The target was the molybdopterin synthase sulfur carrier subunit from Pucciniales.

Target sequence: MASDSLVTILLFASARSSVPGEPTSIKLQLPNVTPQSLISVRMVREALEGHARVSGWNTFPDILRRSAFAVDDQMIPIDQEAHAKVELENVLAVIPPVSGG

Starting nanobody, numbered sequentially along the chain: QVQLVESGGGLVQPGGSLRLSCAASGFTDSDDDSGWFRQDPGKEREFVAALSWSGGGTAYADSVKGRFTISRDNAKNTLYLQMNNPKPEDTAVYYCARDETDKEQNIWEVILYWGQGTQVTVSS

Predicted structure:
């Protein structure tokens, strides 16, 4: 049960460096998810932000809000995240924006 | 089985005070990071306050700094939010959250648990 609810999220660039300890990835467990529950990218974003906030990461939440998610290397527009389905075998990535120029 | 149960919500007058509690059970670590969030219907859940064991202190959203205080009683495994001088815009369902993270090596396993929420209504 516990291992079946972990979503893998890769961290790159400023998304990784803004986390104290700079993990390469986070396996995020979504509590209260059943086998019949639908998992969306929006749910993953909200859980990851929640974790960052309770952990006191001062920079990561701002980076996350400006970042897009990819699911198995497919970029997900932020306005479609509520409907973008996530399977537990998928690998997500936080893709921070490239600053100008 | 882990559980977070919020209590202490209700109706409060502007300028009054209210204390929310979040009782935790079933957790194996006593020093997990935790915090409070709130949500209006139809809006995104917003951060209110955090008590970070690993980050060494407290953090607050700008909108509540100086008015709300987060604290924890480790003996009771209970997280508190003291709401002083509440304003009508503080009306929301308040949720506690508790993090369990295994930080071995470069791959972290993160579990964020949520309570069921408690309604706070600040009358005008």
């Amino acid at each position: 049960m516990a291992s079946d609810s972990l979503v893998t999220i890769l961290l790159f660039a400023s998304a990784r460096s803004s986390v104290p300890g700079e993990p390469t990835s986070i396996k995020l467990q979504l509590p209260n998810v059943t086998p019949q529950s639908l998992i969306s990218v929006r749910m993953v974003r909200e859980a990851l932000e929640g974790h960052a906030r309770v952990s006191g990461w001062n920079t990561f939440p701002d980076i996350l809000r400006r970042s897009a998610f990819a699911v198995d290397d497919q970029m997900i527009p932020i306005d479609q995240e509520a409907h973008a389905k996530v399977e537990l075998e998928n690998v997500l990535a936080v893709i921070p924006p490239v600053s100008g120029g | 089985q882990v559980q977070l149960v919020e209590s202490g919500g209700g109706l409060v007058q502007p300028g009054g005070s209210l204390r929310l509690s979040c009782a935790a059970s079933g957790f194996t670590d006593s020093d997990d990071d935790s915090g409070w969030f709130r949500q209006d219907p139809g809006k995104e859940r917003e951060f209110v306050a955090a008590l970070s064991w690993s980050g060494g202190g407290t953090a607050y959203a700008d909108s509540v700094k100086g008015r709300f205080t987060i604290s924890r009683d480790n003996a009771k495994n209970t997280l508190y939010l003291q709401m002083n001088n509440p304003k009508p815009e503080d009306t929301a369902v308040y949720y506690c959250a508790r993090d369990e993270t295994d930080k071995e090596q470069n791959i972290w396993e993160v579990i964020l648990y949520w309570g069921q929420g408690t309604q706070v209504t600040v009358s005008s």

Every structure and every change in binding described here was computed, and none was measured.

## Mutant 1: Y113F

The binder's Tyr113, in CDR3, only grazed the target's Pro31. Removing its hydroxyl with Y113F was predicted to impair binding. Phenylalanine found no lasting contact, and elsewhere the binder lost Ser52's hydrogen bond to the target's Ser55 backbone and Ile107's packing against target Lys27. The hydroxyl may have helped position the loop. The starting design remained the template, the best design so far.

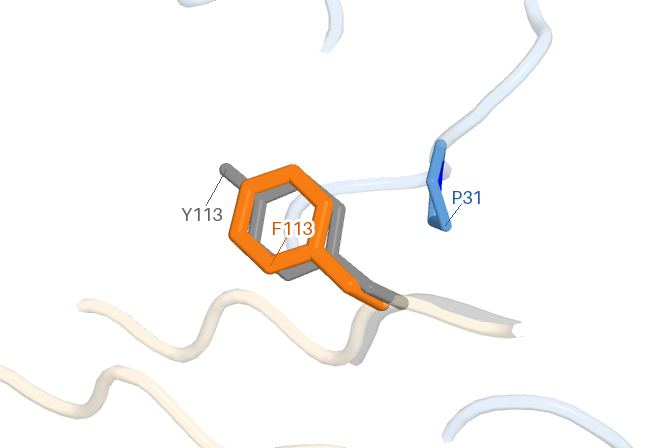
Y113F near target Pro31, with the old side chain in gray, the new one in orange and target residues in blue. Each close-up shows one of several predicted models, with close polar atoms joined by dashes; only those that persist from model to model count as bonds in the text.

## Mutant 2: A97M

A97M lengthened a side chain at the base of CDR3, where alanine had hardly reached the target's Val54. This swap was predicted to improve binding, and the mutant became the template. Met97 packed against Gly50 and Val54 on a target helix, while the binder's Leu112 picked up target Leu28 and Ala47. Glycine leaves a helix surface open, and the flexible, nonpolar methionine probably filled space that alanine could not.

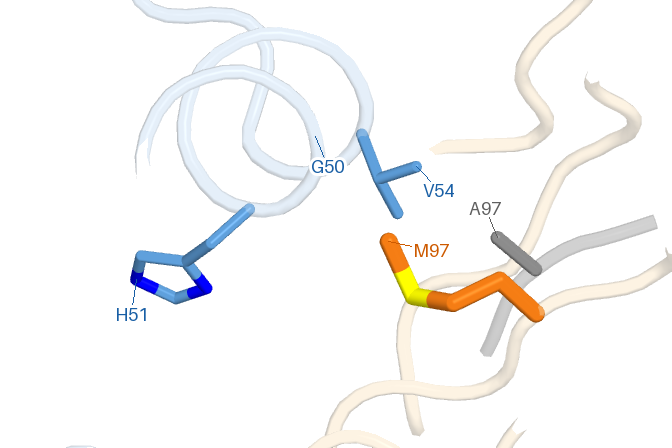
A97M with target Gly50, His51 and Val54.

## Mutant 3: D99T

Asp99 in CDR3 formed a hydrogen bond with the target's His51. With D99T, binding was predicted to improve greatly, so this swap joined A97M in the template. Threonine kept the hydrogen bond and also packed against the histidine. Further along CDR3, Leu112 traded target Leu28 for Leu30, and Ile111 and Tyr113 settled against target Pro31. Threonine likely offered a polar partner and some nonpolar surface without the cost of burying a charge.

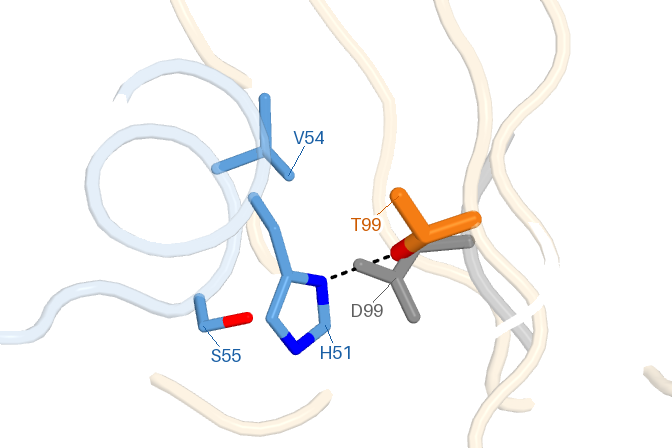
D99T with target His51, Val54 and Ser55.

## Mutant 4: S54T

S54T added a methyl group to a CDR2 serine that brushed the target's Ser55. Small as it was, the swap was predicted to impair binding severely. Thr54 had no steady partner, and CDR3 lost its packing on target Leu30 and Pro31, with Leu112 returning to target Leu28. The contacts do not explain how the effect traveled so far.

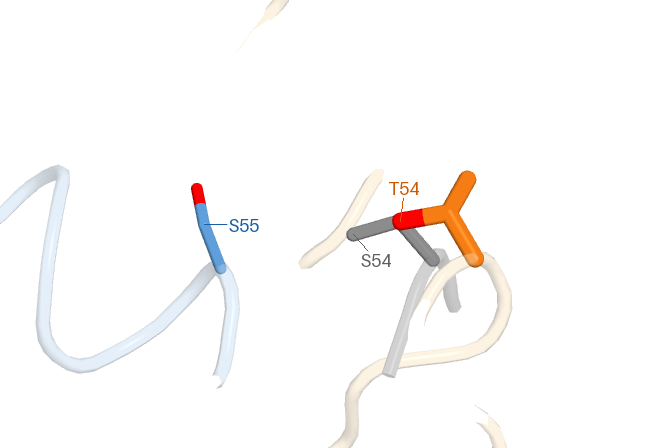
S54T beside target Ser55.

## Mutant 5: L51K

The binder's Leu51, in CDR2, had only marginal contact with target Val54. L51K was predicted to impair binding. Lysine stayed just as peripheral, and CDR3 again let go of target Leu30 and Pro31. This position usually faces into a nanobody's core, so a charge there may have disturbed the binder's own packing.

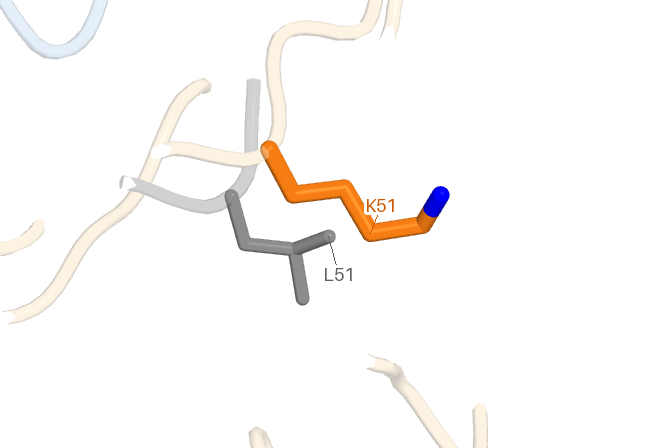
L51K, with no target residue near enough to be drawn.

## Mutant 6: D33F

In CDR1, Asp33 rested against the target's Val54, and D33F put an aromatic ring in its place. The swap was predicted to impair binding sharply. Phe33 reached both Val54 and Ser55 of the target, but the binder lost Thr99's hydrogen bond to target His51 and some CDR3 packing. The ring may have gained local contact by pushing more valuable partners out of place.

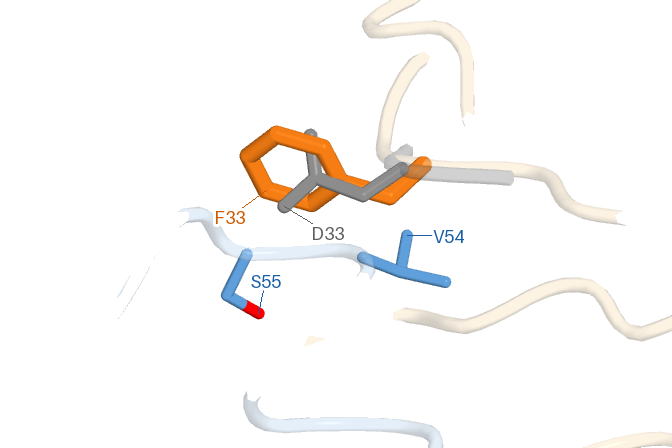
D33F with target Val54 and Ser55.

## Mutant 7: T101S

T101S removed a methyl group from a CDR3 threonine that lay just within reach of target His51. Binding was predicted to be badly impaired. Serine touched the histidine just as lightly, yet the binder's residues 111 to 113 lost their packing on target Leu30 and Pro31. Threonine's branched side chain may have been holding the loop in shape.

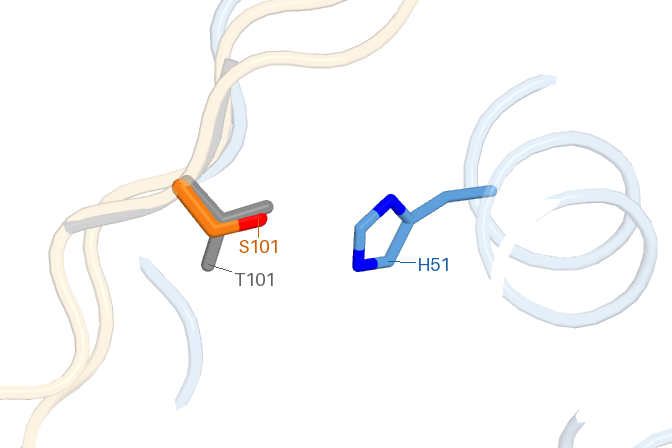
T101S beside target His51.

## Mutant 8: I107L

The binder's Ile107 lay against Lys27, on a target strand that paired with CDR3. Changing it to its isomer, I107L, was predicted to impair binding heavily. Leucine kept that contact and added target Ser25, but the binder lost Ile111's packing on Pro31, Leu112's on Leu30, and Glu44's salt bridge to Arg42. Isoleucine branches next to the backbone and favors an extended chain, which probably suited this pairing better.

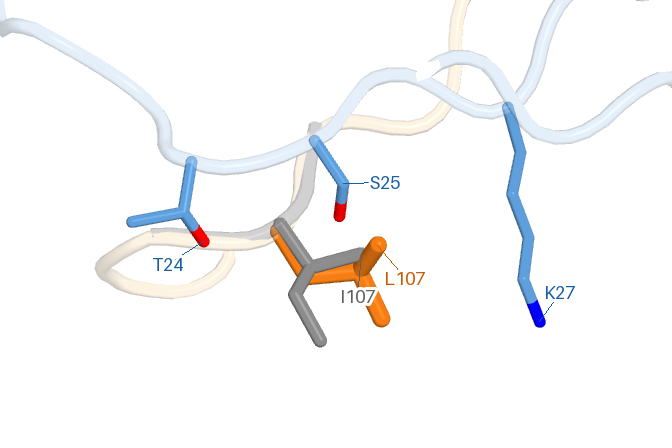
I107L with target Thr24, Ser25 and Lys27.

## Mutant 9: L112K

Leu112 in CDR3 made a backbone hydrogen bond with target Gln29 and packed among target Leu30, Ala47 and His51. L112K was predicted to impair binding drastically. The mutant could not be placed on the target with confidence, so its contacts were unknown. A likely cause was the charge, brought into a largely nonpolar site between the target's strand and helix.

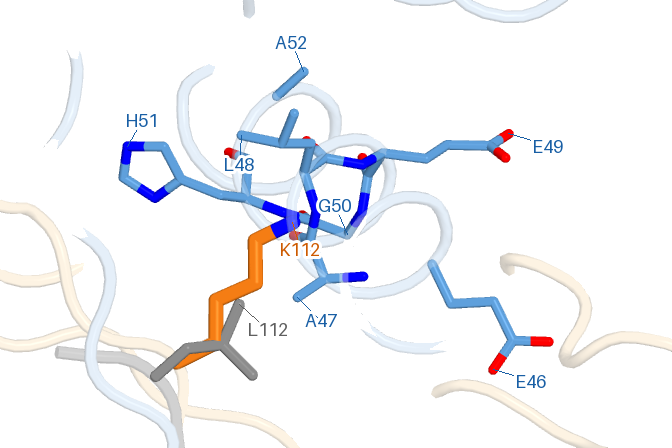
L112K laid onto the template's pose, with target residues Glu46 through Ala52.

## Mutant 10: L51M + L112H

L51M + L112H changed the CDR2 leucine that skimmed target Val54 and the CDR3 leucine lodged among target Leu30, Ala47 and His51. Together they were predicted to impair binding. Met51 remained peripheral. His112 packed on target Leu28 and His51 and hydrogen-bonded to the latter, but gave up Leu30, Ala47 and the backbone bond to Gln29. That may have been a poor trade, although neither swap was tested alone.

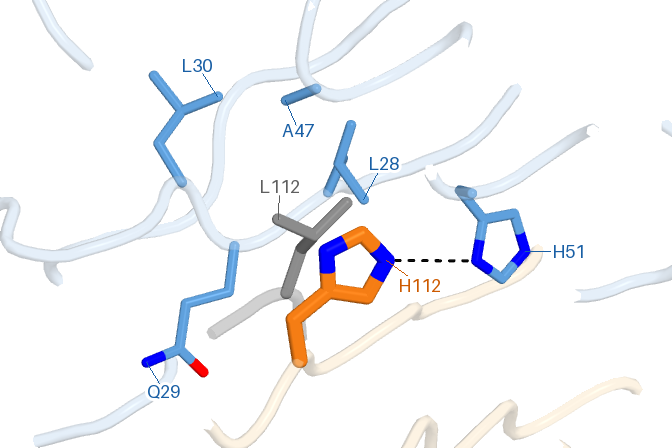
L112H with target Leu28, Gln29, Leu30, Ala47 and His51.

## Mutant 11: G35A + S54K

The binder's Gly35, in CDR1, lay at the fringe of target Val54, and its Ser54 at the fringe of target Ser55. G35A + S54K was predicted to impair binding by a wide margin. Ala35 gained nothing and Lys54 had no stable contact, while the binder lost Phe37's packing on target Val54 and Thr99's bond to target His51. Either larger side chain might have disturbed the fit against the helix.

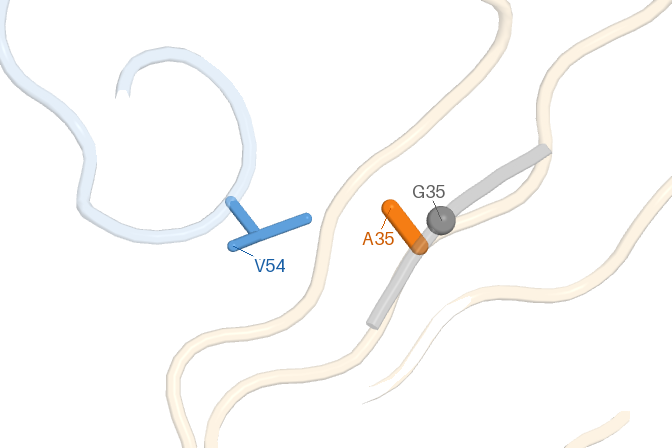
G35A beside target Val54.

## Mutant 12: G55S

G55S gave a side chain to a CDR2 glycine that sat loosely beside the target's Ser55. The swap was predicted to impair binding strongly. The new serine did not engage the target, and both Thr99's bond to target His51 and some CDR3 packing disappeared. Glycine allows backbone angles that other residues resist, and this turn may have needed them.

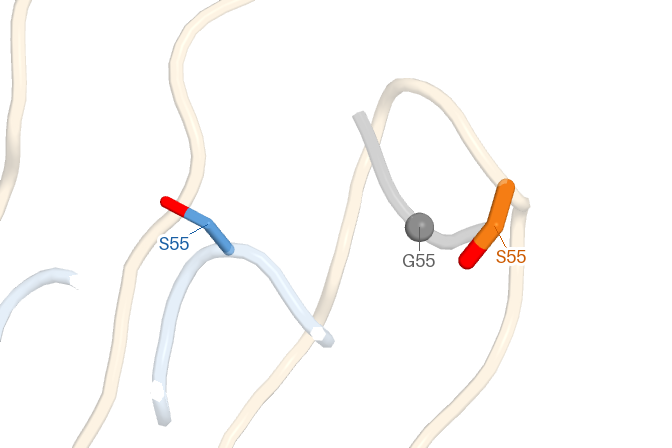
The binder's G55S swap near the target's Ser55.

## Mutant 13: N106D

Asn106 in CDR3 packed on target Thr24 and used its backbone to hydrogen-bond with target Thr24 and Ser25. N106D was predicted to leave binding about the same, and the template was kept. Aspartate preserved the contacts with Thr24, though not the bond to Ser25. Because the bonding here ran through the binder's backbone, a side chain of similar shape could probably stand in despite its charge.

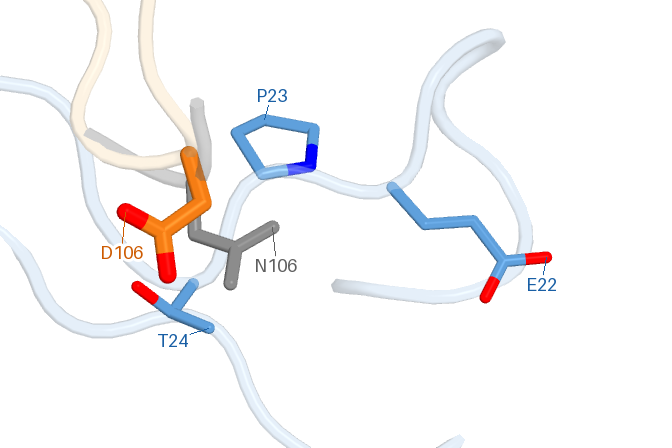
N106D with target Glu22, Pro23 and Thr24.

## Mutant 14: S52D + E109A

In the template, the binder's Ser52 hydrogen-bonded to the backbone of target Val54, and its Glu109 made slight contact with target Lys27. The pair S52D + E109A was predicted to impair binding. Asp52 lost the bond, and Ala109 stayed marginal. Unlike serine, charged aspartate cannot donate a hydrogen bond to a backbone carbonyl, which could explain the result. Removing a negative charge near the target's lysine might also have contributed.

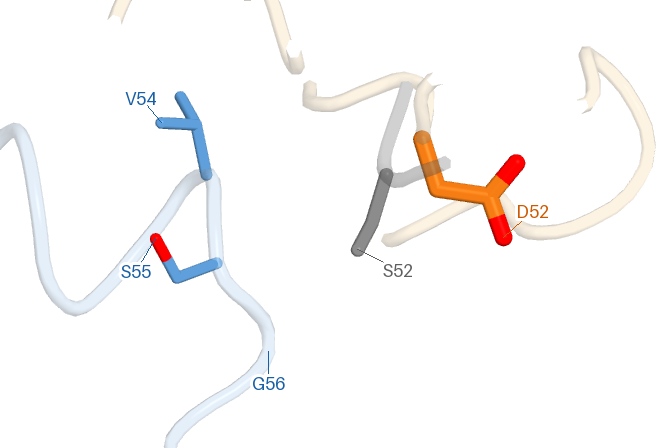
S52D with target Val54, Ser55 and Gly56.

## Mutant 15: D33I

D33I returned to the CDR1 aspartate that leaned on target Val54, this time with a branched hydrocarbon. Isoleucine was predicted to impair binding severely, and no reliable model of the complex emerged. Taken with D33F, this suggested that the position needed something small or polar, perhaps to support the binder's own loops, even though it faced a valine.

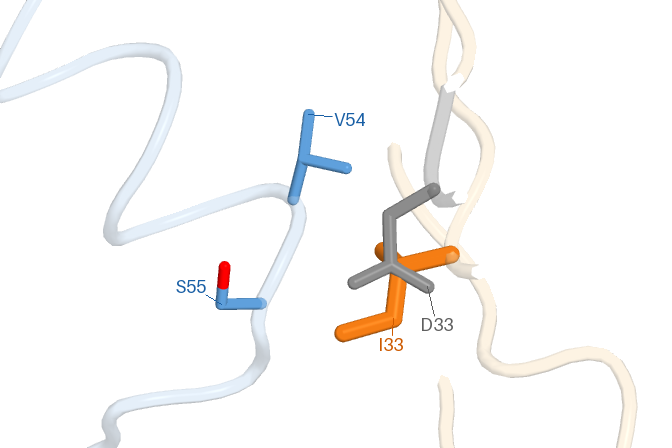
D33I with target Val54 and Ser55.

## Mutant 16: G35D + I107S

G35D + I107S altered the CDR1 glycine at the edge of target Val54 and the CDR3 isoleucine lying on target Lys27. Binding was predicted to be greatly impaired, and the mutant's placement was too uncertain to read contacts from. Aspartate may have brought charge and bulk into a tight space, or serine may have weakened the strand pairing. The two effects could not be separated.

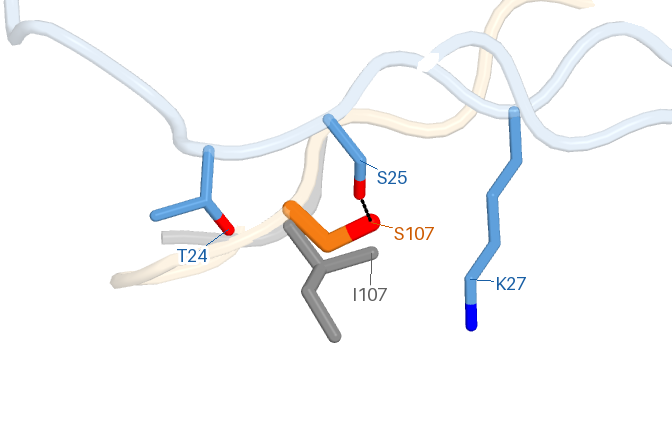
I107S with target Thr24, Ser25 and Lys27.

## Mutant 17: S34T

The binder's Ser34, in CDR1, scarcely met the target's Val54. Adding a methyl group through S34T was predicted to impair binding. Threonine came no closer, CDR3 lost its packing on target Leu30 and Pro31, and the binder's Glu44 moved near the like-charged target Glu46. Branching beside the backbone may have nudged the whole pose.

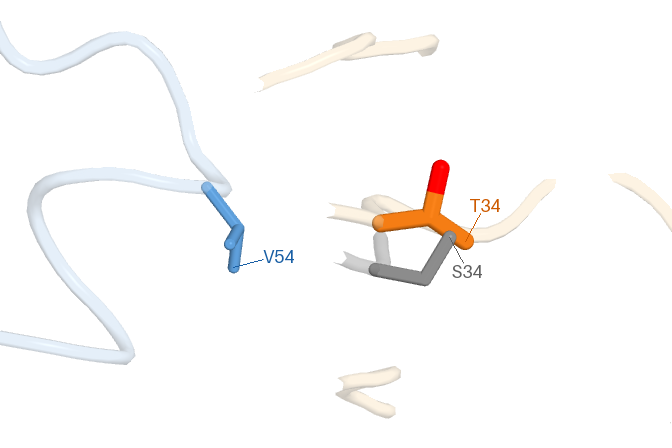
S34T near target Val54.

## Mutant 18: L112V + Y113W

L112V + Y113W shrank the CDR3 leucine that contacted target Gln29, Leu30, Ala47 and His51, and enlarged the neighboring tyrosine on target Pro31. The combination was predicted to improve binding, and it became the template. Val112 kept the backbone bond to Gln29 and packed on Leu28, Leu30 and Ala47 together, while Trp113 stayed on Pro31. The binder's Thr101 gained a hydrogen bond to target His51, although Glu44 lost its salt bridge to target Arg42. Valine suits a strand and tryptophan offers proline a broad ring face, so either or both may have helped.

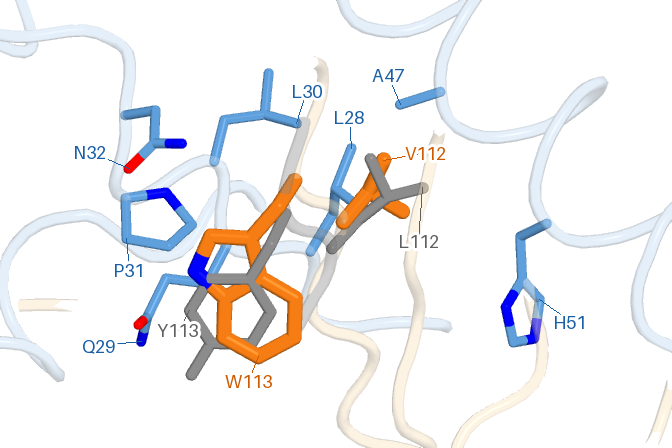
L112V + Y113W with target Leu28 through Asn32, Ala47 and His51.

## Mutant 19: S34W

S34W put a large ring at the CDR1 serine that barely reached target Val54. Binding was predicted to be essentially unchanged, so the swap was not carried forward. Trp34 hardly touched the target either and may have pointed away from it. Size alone was therefore an unlikely explanation for the earlier S34T result, though the templates differed.

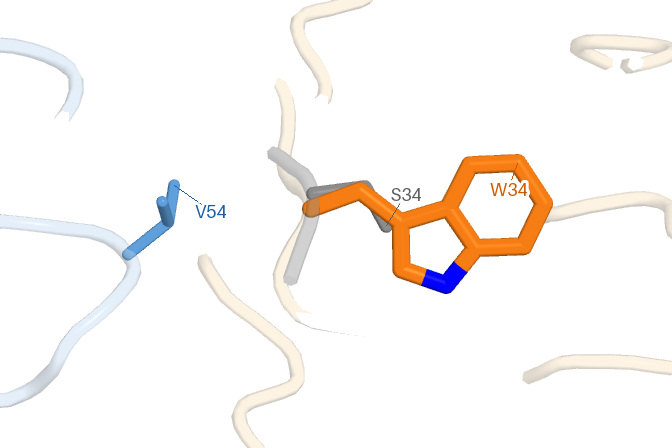
S34W near target Val54.

## What the predictions favored

The best design was mutant 18, carrying A97M + D99T + L112V + Y113W. It had a confidently modelled interface and was predicted to improve binding greatly over the start.

Final sequence: QVQLVESGGGLVQPGGSLRLSCAASGFTDSDDDSGWFRQDPGKEREFVAALSWSGGGTAYADSVKGRFTISRDNAKNTLYLQMNNPKPEDTAVYYCMRTETDKEQNIWEVIVWWGQGTQVTVSS

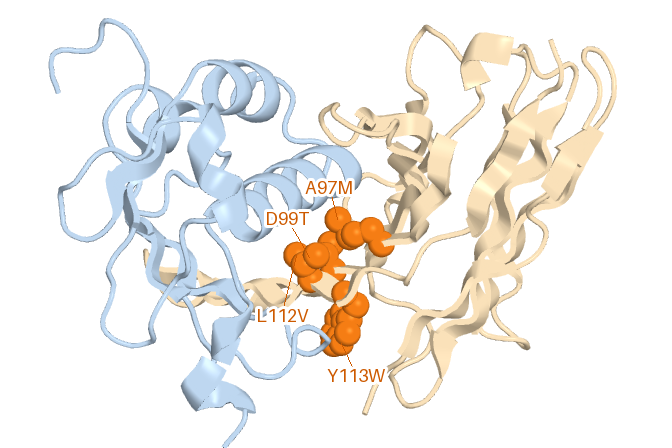
The final complex, with the target in pale blue, the binder in pale orange and the side chains that differ from the start as orange spheres.

The predictions favored a binder whose CDR3 ran alongside the target from Thr24 to Gln29, held by backbone hydrogen bonds from residues 106, 108, 110 and 112. Large or branched nonpolar side chains lined this stretch. The binder's Ile107 lay on Lys27, Trp108 against Val19, Gly21, Pro23 and Trp57, and Val110 against Ile26, Leu28 and His51. At its end, a compact nonpolar residue at 112 suited target Leu28, Leu30 and Ala47, while Ile111 and an aromatic ring at 113 covered target Pro31.

On the target's helix, the predictions favored nonpolar cover for Gly50, Arg53 and Val54, supplied by the binder's Phe37, Phe47, Ala50 and Met97. Target His51 was best served by neutral hydrogen-bonding partners, the threonines at binder positions 99 and 101, and the binder's Ser52 bonded to the helix backbone.

They disfavored lysine at binder positions 51 and 112, large hydrophobic residues at 33, and even conservative swaps at Ser54, Gly55, Thr101 and Ile107. An extra local contact was of little use when it came at the cost of the hydrogen bond to target His51 or the packing on target Leu30 and Pro31.